The target is a GIY-YIG domain-containing protein from the Parcubacteria group.

Target sequence: MYYVYILYSKKLDKRYIGFTKNLIERRKQHNQKETTFTKTGAPWQLIYYEVFRSKKDAMEEEKFLKSGKGRERISFLLKDTLQNIRIGSSTG

Starting minibinder sequence: HARAVFLAIRRRLERELGGNPKLTVTARYRFARGELTVPITVRGPGFGIPVRIVMDPDDVSEDDLDEMLRPLFVAVAEDVAAAEAKAARRRNQ

All structures here are computed, and every verdict on binding is a prediction drawn from a modelled interface rather than a measurement.

## Candidate 1

With R43P, F47L and A75D in the starting binder, the modelled interface deteriorated. Binder Arg43, on strand 2, had formed a salt bridge with target Asp80, whereas proline made no steady contact. Leu47 on strand 3 lost the phenylalanine's faint touch on target Gln45. On helix 2, Asp75 gained a salt bridge with target Arg27, but the set as a whole was a loss, and the starting design remained the current lead.

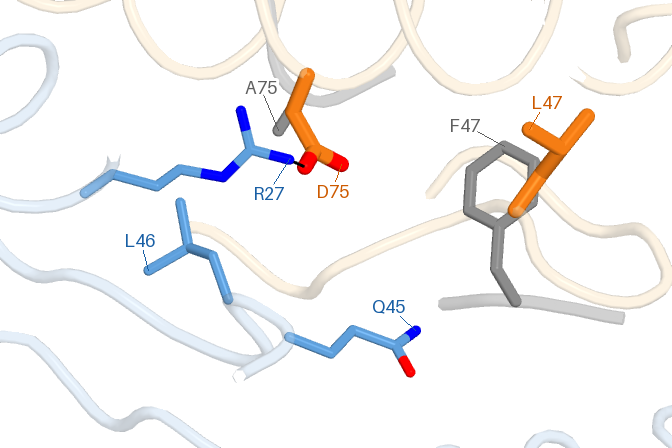
A75D and F47L near target Arg27, Gln45 and Leu46, with old side chains gray, new ones orange and target residues blue. The close-ups each come from a single predicted structure, whose polar contacts are dashed; the discussion ignores those that don't recur across predictions.

## Candidate 2

M68E and R70Y, both on binder helix 2, made the modelled interface deteriorate sharply. No reliable pose emerged, so the new contacts could not be read. Binder Met68 had rested against target Met1, Val51 and Arg53, and Arg70 against target Ile24. Putting a carboxylate into the methionine's largely nonpolar niche may have been costly, although the tyrosine could also have contributed. Both were dropped.

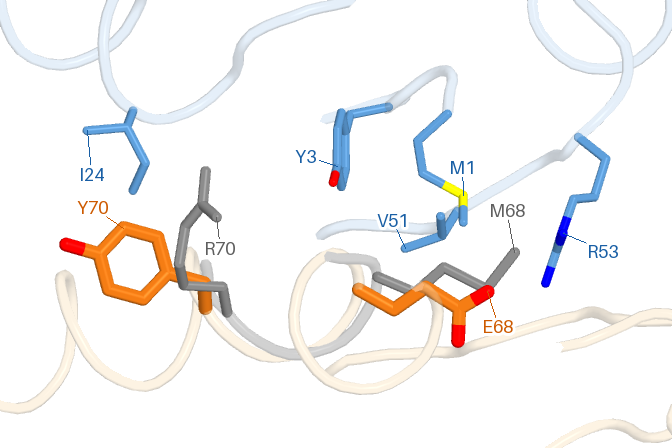
M68E and R70Y with target Met1, Tyr3, Ile24, Val51 and Arg53.

## Candidate 3

Next came P71L and V74M, and the modelled interface deteriorated severely, leaving no trustworthy pose. Pro71 of binder helix 2 had nestled among target Tyr3, Leu23, Ile24 and Tyr49, while Val74 only grazed Ile24. Both replacements were hydrophobic, so shape may have been the difficulty, but the pair did not reveal which was responsible. Neither was kept.

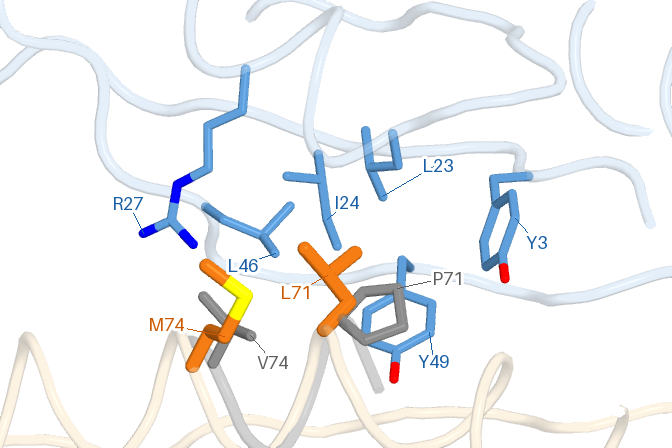
P71L and V74M beside target Tyr3, Leu23, Ile24 and Tyr49.

## Candidate 4

The pairing of I49L with P71K brought a large deterioration in the modelled interface. Again the binder could not be placed with confidence. Its Ile49 had only brushed target Leu46 and Ile47, and leucine was a mild exchange. The likelier cause was lysine bringing a charge into the aromatic and aliphatic patch that binder Pro71 had occupied. The starting design stayed.

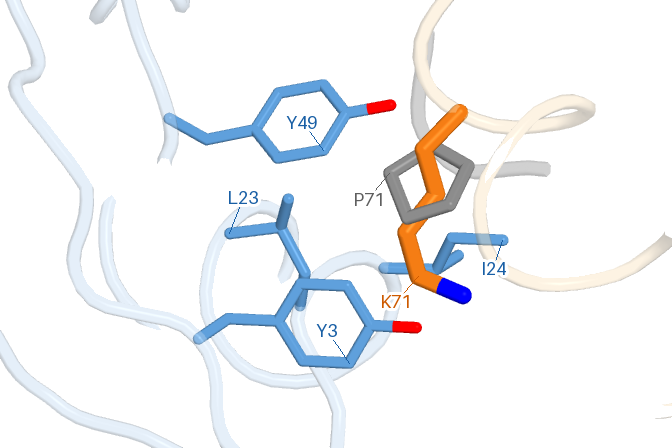
P71K among target Tyr3, Leu23, Ile24 and Tyr49.

## Candidate 5

I49T and P50N changed neighbouring residues on binder strand 3, and the modelled interface improved. Where isoleucine had made only glancing contact, Thr49 lay against target Leu46 and hydrogen-bonded to its backbone. Binder Asn50 kept the proline's packing on target Tyr48 and Leu78, and added backbone hydrogen bonds with target Ile47 and Tyr49, plus a hydrogen bond to Thr81.

Proline has no backbone NH to donate, so replacing it plausibly let the binder's strand pair more fully with the target's. Nearby, binder Arg43 traded its bridge to target Asp80 for packing on Asn84, to which binder Gly44 now hydrogen-bonded. Both substitutions were carried forward in the new current lead.

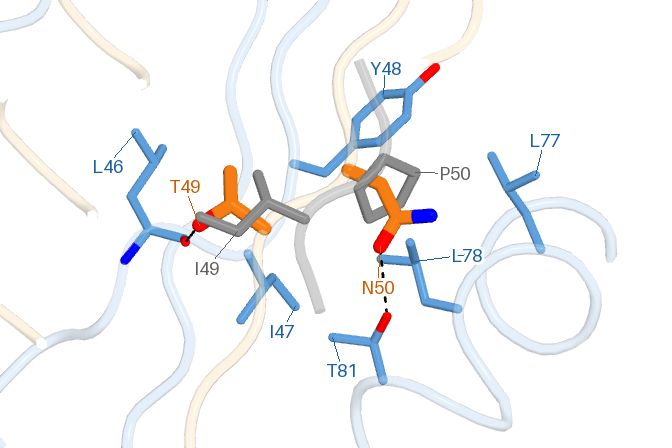
P50N and I49T along target Leu46, Ile47, Tyr48, Leu78 and Thr81.

## Candidate 6

When T49I and N50P restored the original residues, alongside R70E, the modelled interface deteriorated. The hydrogen bonds from binder positions 49 and 50 to target Leu46, Ile47, Tyr49 and Thr81 disappeared. Binder Glu70 leaned on target Ile24 just as arginine had, which pointed to the poorer strand pairing as the cause. The current lead stood.

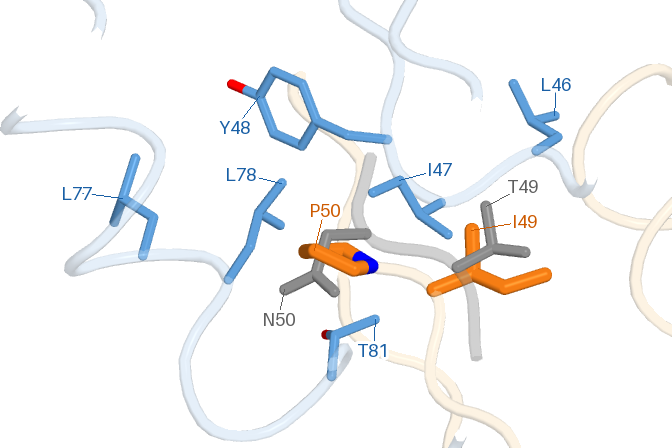
N50P and T49I facing target Leu46, Ile47, Tyr48 and Thr81.

## Candidate 7

E67R and P71R placed arginines on binder helix 2, and the modelled interface deteriorated greatly. Binder Glu67 had packed on target Met1 and made a backbone hydrogen bond with Tyr3, but Arg67 scarcely reached either. Binder Arg71 still contacted target Tyr3, Leu23, Ile24 and Tyr49. As with lysine, a positive charge in that nonpolar patch was probably unfavourable, though the losses at position 67 may have mattered too. Neither was retained.

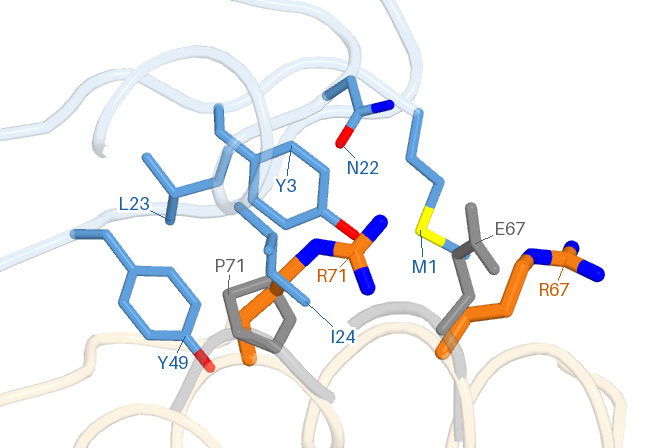
P71R and E67R against target Met1, Tyr3, Leu23, Ile24 and Tyr49.

## Candidate 8

D64E with R70Q left the modelled interface essentially unchanged. On binder helix 2, Glu64 preserved the aspartate's packing on target Met1 and its salt bridge with Arg53, suggesting that either acid could serve. Binder Gln70 still rested on target Ile24, a contact that apparently needed no positive charge. The current lead was kept.

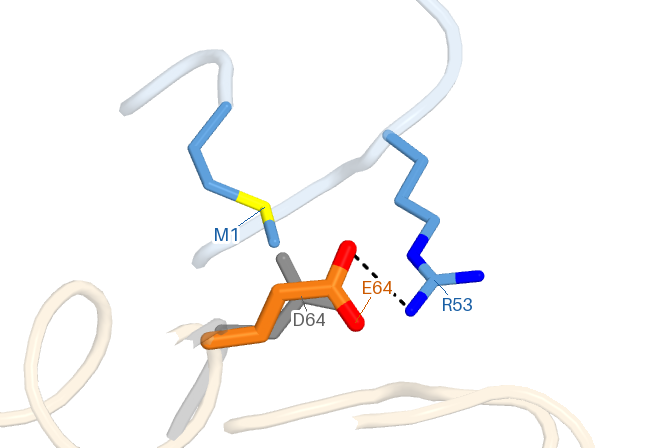
D64E next to target Met1 and Arg53.

## Candidate 9

A steep deterioration of the modelled interface followed G46V, V51Q and D64I. Gly46, in the binder loop before strand 3, had made a backbone hydrogen bond with target Gln45. Valine lost it, and binder Gly44 and Phe47 lost theirs to target Asn84, perhaps because the turn needed glycine's conformational freedom.

Binder Ile64 stayed on target Met1 but could not form the salt bridge with Arg53. Binder Gln51 kept its packing on target Tyr49 and added a hydrogen bond to it. The damage could not be assigned to any one substitution, and all were discarded.

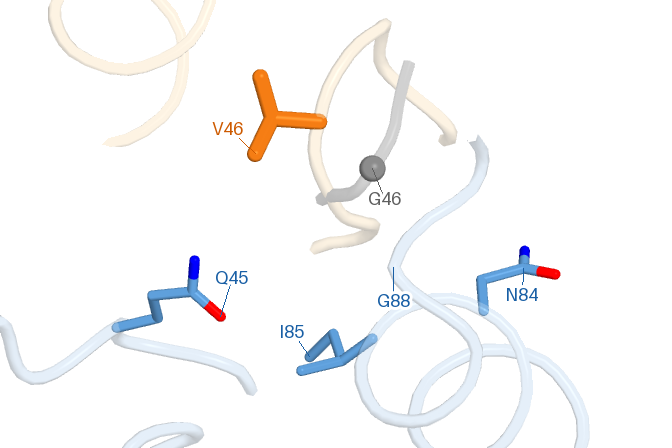
G46V near target Gln45, Asn84, Ile85 and Gly88.

## Candidate 10

After E78D and D79A, the modelled interface held steady. Both original acids on binder helix 2 had formed salt bridges with target Arg27. Asp78 maintained its bridge, while Ala79 had no lasting contact, so the acid at position 78 seemed sufficient for that arginine. The current lead did not change.

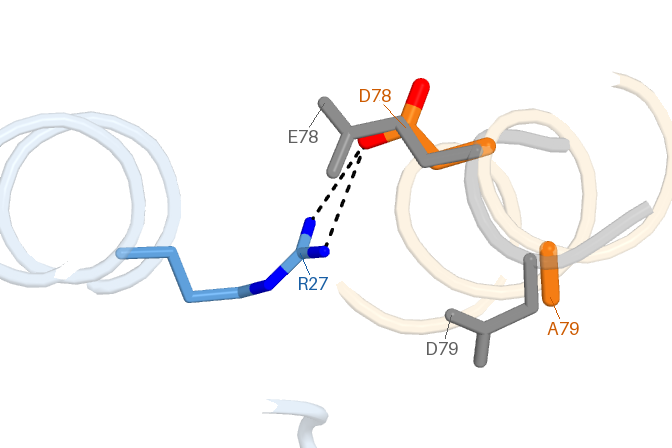
E78D and D79A beside target Arg27.

## Candidate 11

D79E and K86L made no appreciable difference to the modelled interface. Binder Glu79 gave up the salt bridge with target Arg27 and settled against Gln45, again suggesting that this bridge was dispensable. Farther along the binder helix, Lys86 had only skimmed target Ser89, and leucine found no steady partner. Neither was adopted.

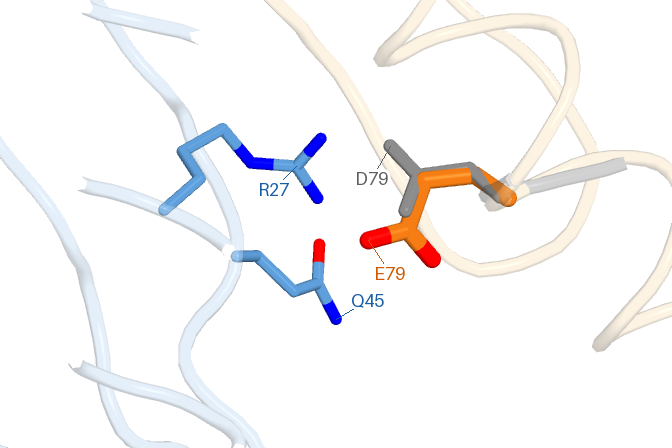
D79E with target Arg27 and Gln45.

## Candidate 12

The modelled interface stayed about level with N50T and E67W. Binder Thr50 lost the contacts with target Leu78 and Thr81, yet kept the packing on Tyr48 and the backbone bonds with Ile47 and Tyr49. This hinted that the main chain mattered most there. Binder Trp67 no longer packed on target Met1 but retained the backbone hydrogen bond with Tyr3. The current lead remained.

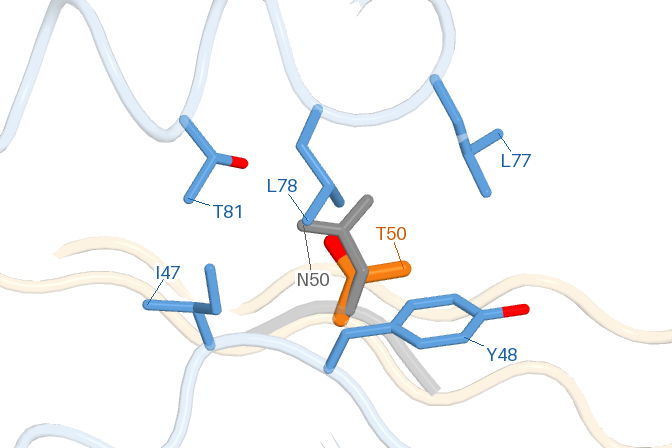
N50T near target Ile47, Tyr48, Leu78 and Thr81.

## Candidate 13

R43I was combined with the reversions T49I and N50P, and the modelled interface deteriorated. Binder Ile43 hardly touched target Asn84, where arginine had packed. Binder Ile49 lost the hydrogen bond to target Leu46, and Pro50 kept a backbone bond with target Tyr49 but not with Ile47. The same reversions had accompanied the setback in candidate 6, making them the more probable cause. The set was rejected.

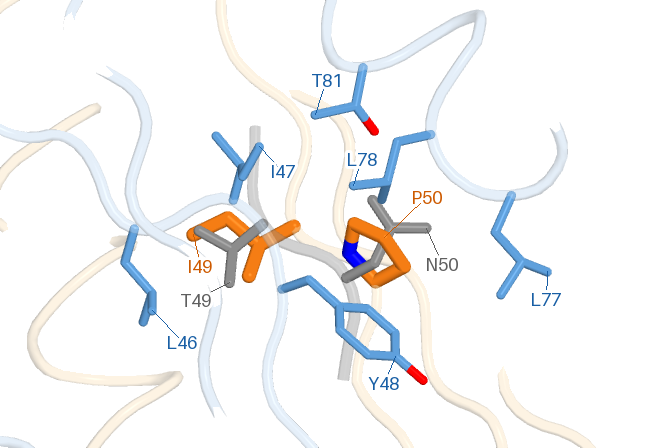
N50P and T49I opposite target Leu46, Ile47, Tyr48 and Thr81.

## Candidate 14

With P39N, R43I and V54P, the modelled interface improved. This time, with binder Thr49 and Asn50 present, Ile43 packed on target Thr81 as well as Asn84, perhaps fitting that helical surface more closely than arginine had. Position 39 on binder strand 2 had no steady target contact before or after. On binder strand 3, Pro54 brushed target Val51 and Phe52, where valine had brushed Val51 alone. These modest contact changes only partly explained the gain, and all three substitutions passed into the new current lead.

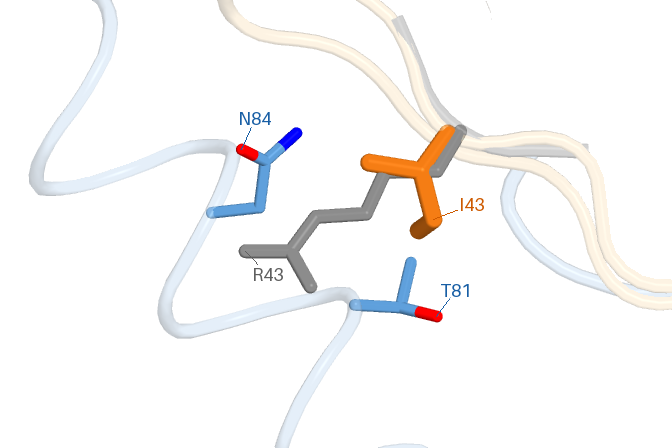
R43I beside target Thr81 and Asn84.

## Candidate 15

N50K and M68I neither improved nor worsened the modelled interface noticeably. Binder Lys50 lost the hydrogen bond to target Thr81 but preserved the strand pairing and lay along target Tyr48, Leu77 and Leu78, presumably using its aliphatic stem. Binder Ile68 reproduced the methionine's packing on target Met1 and Val51 and its backbone bond with Tyr49, as expected if that niche mainly needed a nonpolar group. The current lead was unchanged.

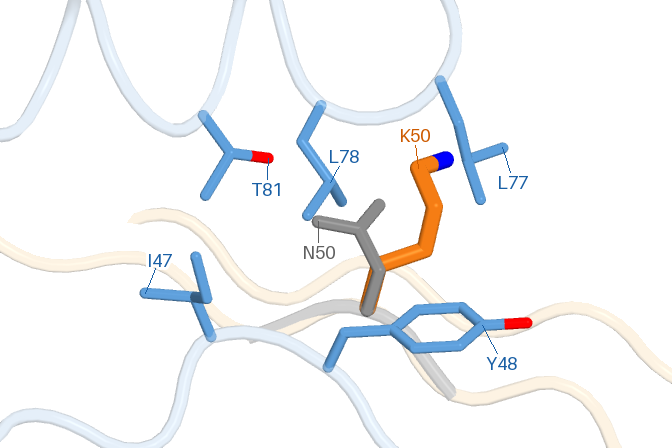
N50K against target Tyr48, Leu77, Leu78 and Thr81.

## Candidate 16

Introducing H1N and I43H improved the modelled interface. The binder's first residue made no steady target contact in either form. Binder His43 kept the isoleucine's packing on target Thr81 and Asn84, extended it to Asp80, and hydrogen-bonded to Thr81. A ring able both to pack and to hydrogen-bond suited this polar stretch of helix and was the likely source of the gain, although it was not tested alone. Binder Asn50 also gained a further hydrogen bond to the backbone of target Ile47. This candidate became the current lead.

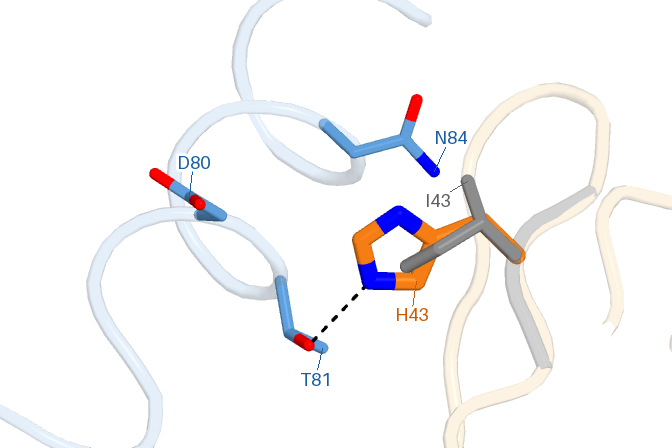
I43H with target Asp80, Thr81 and Asn84.

## Candidate 17

For N50F and D64E, the modelled interface was much as before. Binder Phe50 gave up the asparagine's side-chain hydrogen bonds to target Ile47 and Thr81, but retained the backbone pairing and covered target Tyr48, Leu77 and Leu78. The nonpolar contact may have offset the polar losses. Binder Glu64 once more kept the salt bridge with target Arg53. Neither was carried forward.

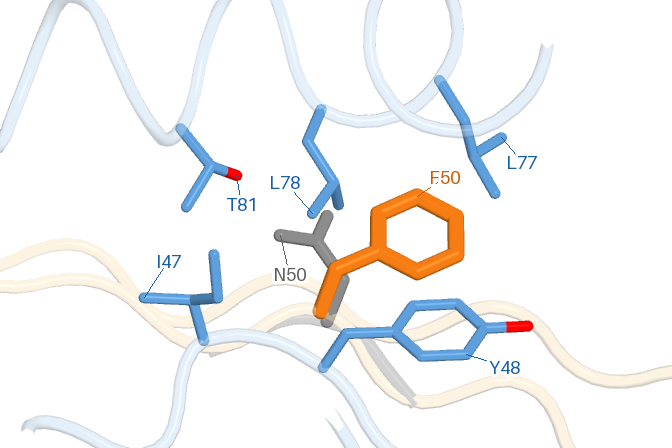
N50F over target Tyr48, Leu77, Leu78 and Thr81.

## Candidate 18

Together, N50L, E67Q and V74Y had little effect on the modelled interface. Binder Leu50 shed the same side-chain hydrogen bonds while keeping the backbone pairing and the packing on target Tyr48 and Leu78. Binder Gln67 matched the glutamate's contacts with target Met1 and Tyr3, so the negative charge appeared unnecessary. Binder Tyr74 rested on target Ile24 as valine had, showing room for a larger group. The current lead held.

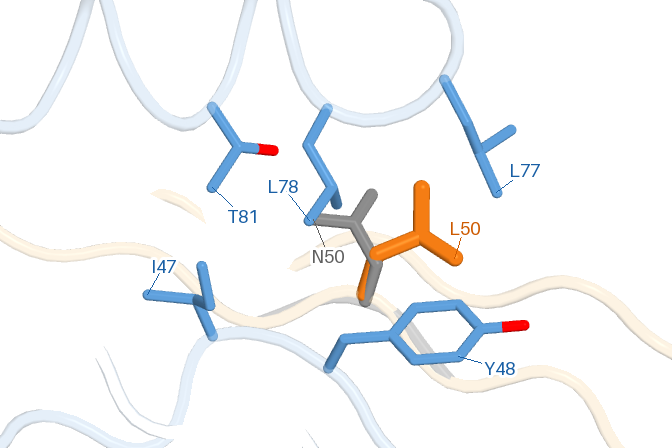
N50L near target Ile47, Tyr48, Leu78 and Thr81.

## Candidate 19

M68I and P71I left the modelled interface roughly where it was. Binder Ile68 again stood in for methionine against target Met1 and Val51. Binder Ile71 kept the proline's contacts with target Tyr3, Leu23 and Tyr49 and also reached Ile24. Proline was therefore not essential, and an uncharged, nonpolar replacement could fit. The contacts did not explain why leucine had fared so differently, but it had come with V74M and in an earlier design. Neither substitution was kept.

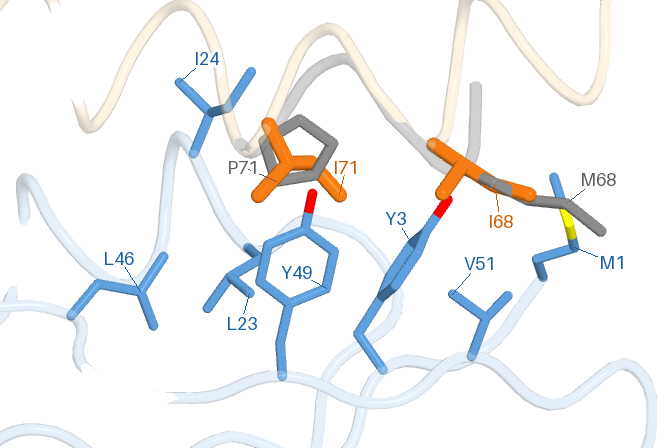
P71I and M68I among target Met1, Tyr3, Leu23, Ile24, Tyr49 and Val51.

## The best design and what the predictions favor

Candidate 16 was the best overall, carrying H1N, P39N, R43H, I49T, P50N and V54P relative to the start. Its modelled interface was greatly improved and confidently predicted.

Final binder sequence: NARAVFLAIRRRLERELGGNPKLTVTARYRFARGELTVNITVHGPGFGTNVRIPMDPDDVSEDDLDEMLRPLFVAVAEDVAAAEAKAARRRNQ

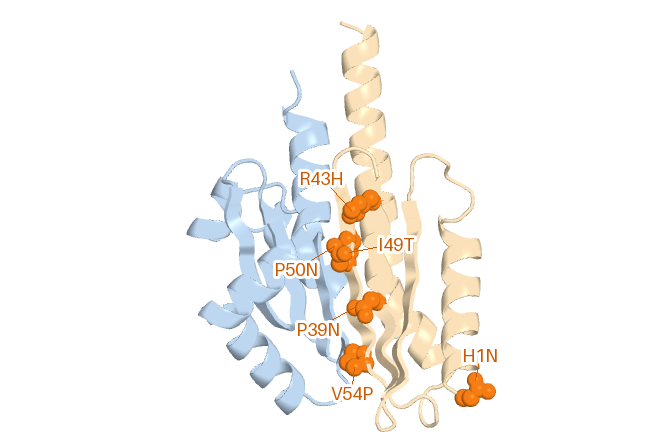
The whole final complex, with the target pale blue, the binder pale orange and side chains that differ from the start as orange spheres.

The predictions favored a binder strand paired with the target strand from Leu46 to Val51. The preferred arrangement had threonine at binder position 49, bonding to the backbone of target Leu46, and a residue with a backbone NH at position 50. Asparagine, threonine, lysine, phenylalanine and leucine all served at 50, whereas the Ile49 and Pro50 combination was disfavored. Binder Arg52 continued the pairing and formed a salt bridge with target Glu50. Just before this strand, histidine did best at binder position 43, against target Asp80, Thr81 and Asn84, and glycine looked the safer choice at 46.

On binder helix 2, the predictions favored nonpolar side chains over the target's hydrophobic patches: methionine or isoleucine at 68 against Met1 and Val51, and proline or isoleucine at 71 against Tyr3, Leu23 and Tyr49. Around them, acids at binder positions 64 and 78 complemented target Arg53 and Arg27, while positions 67, 70, 74 and 79 accepted some variety. The main thing to avoid was charge at binder position 68 or 71, since every candidate that introduced it, always alongside another substitution, had a far poorer modelled interface.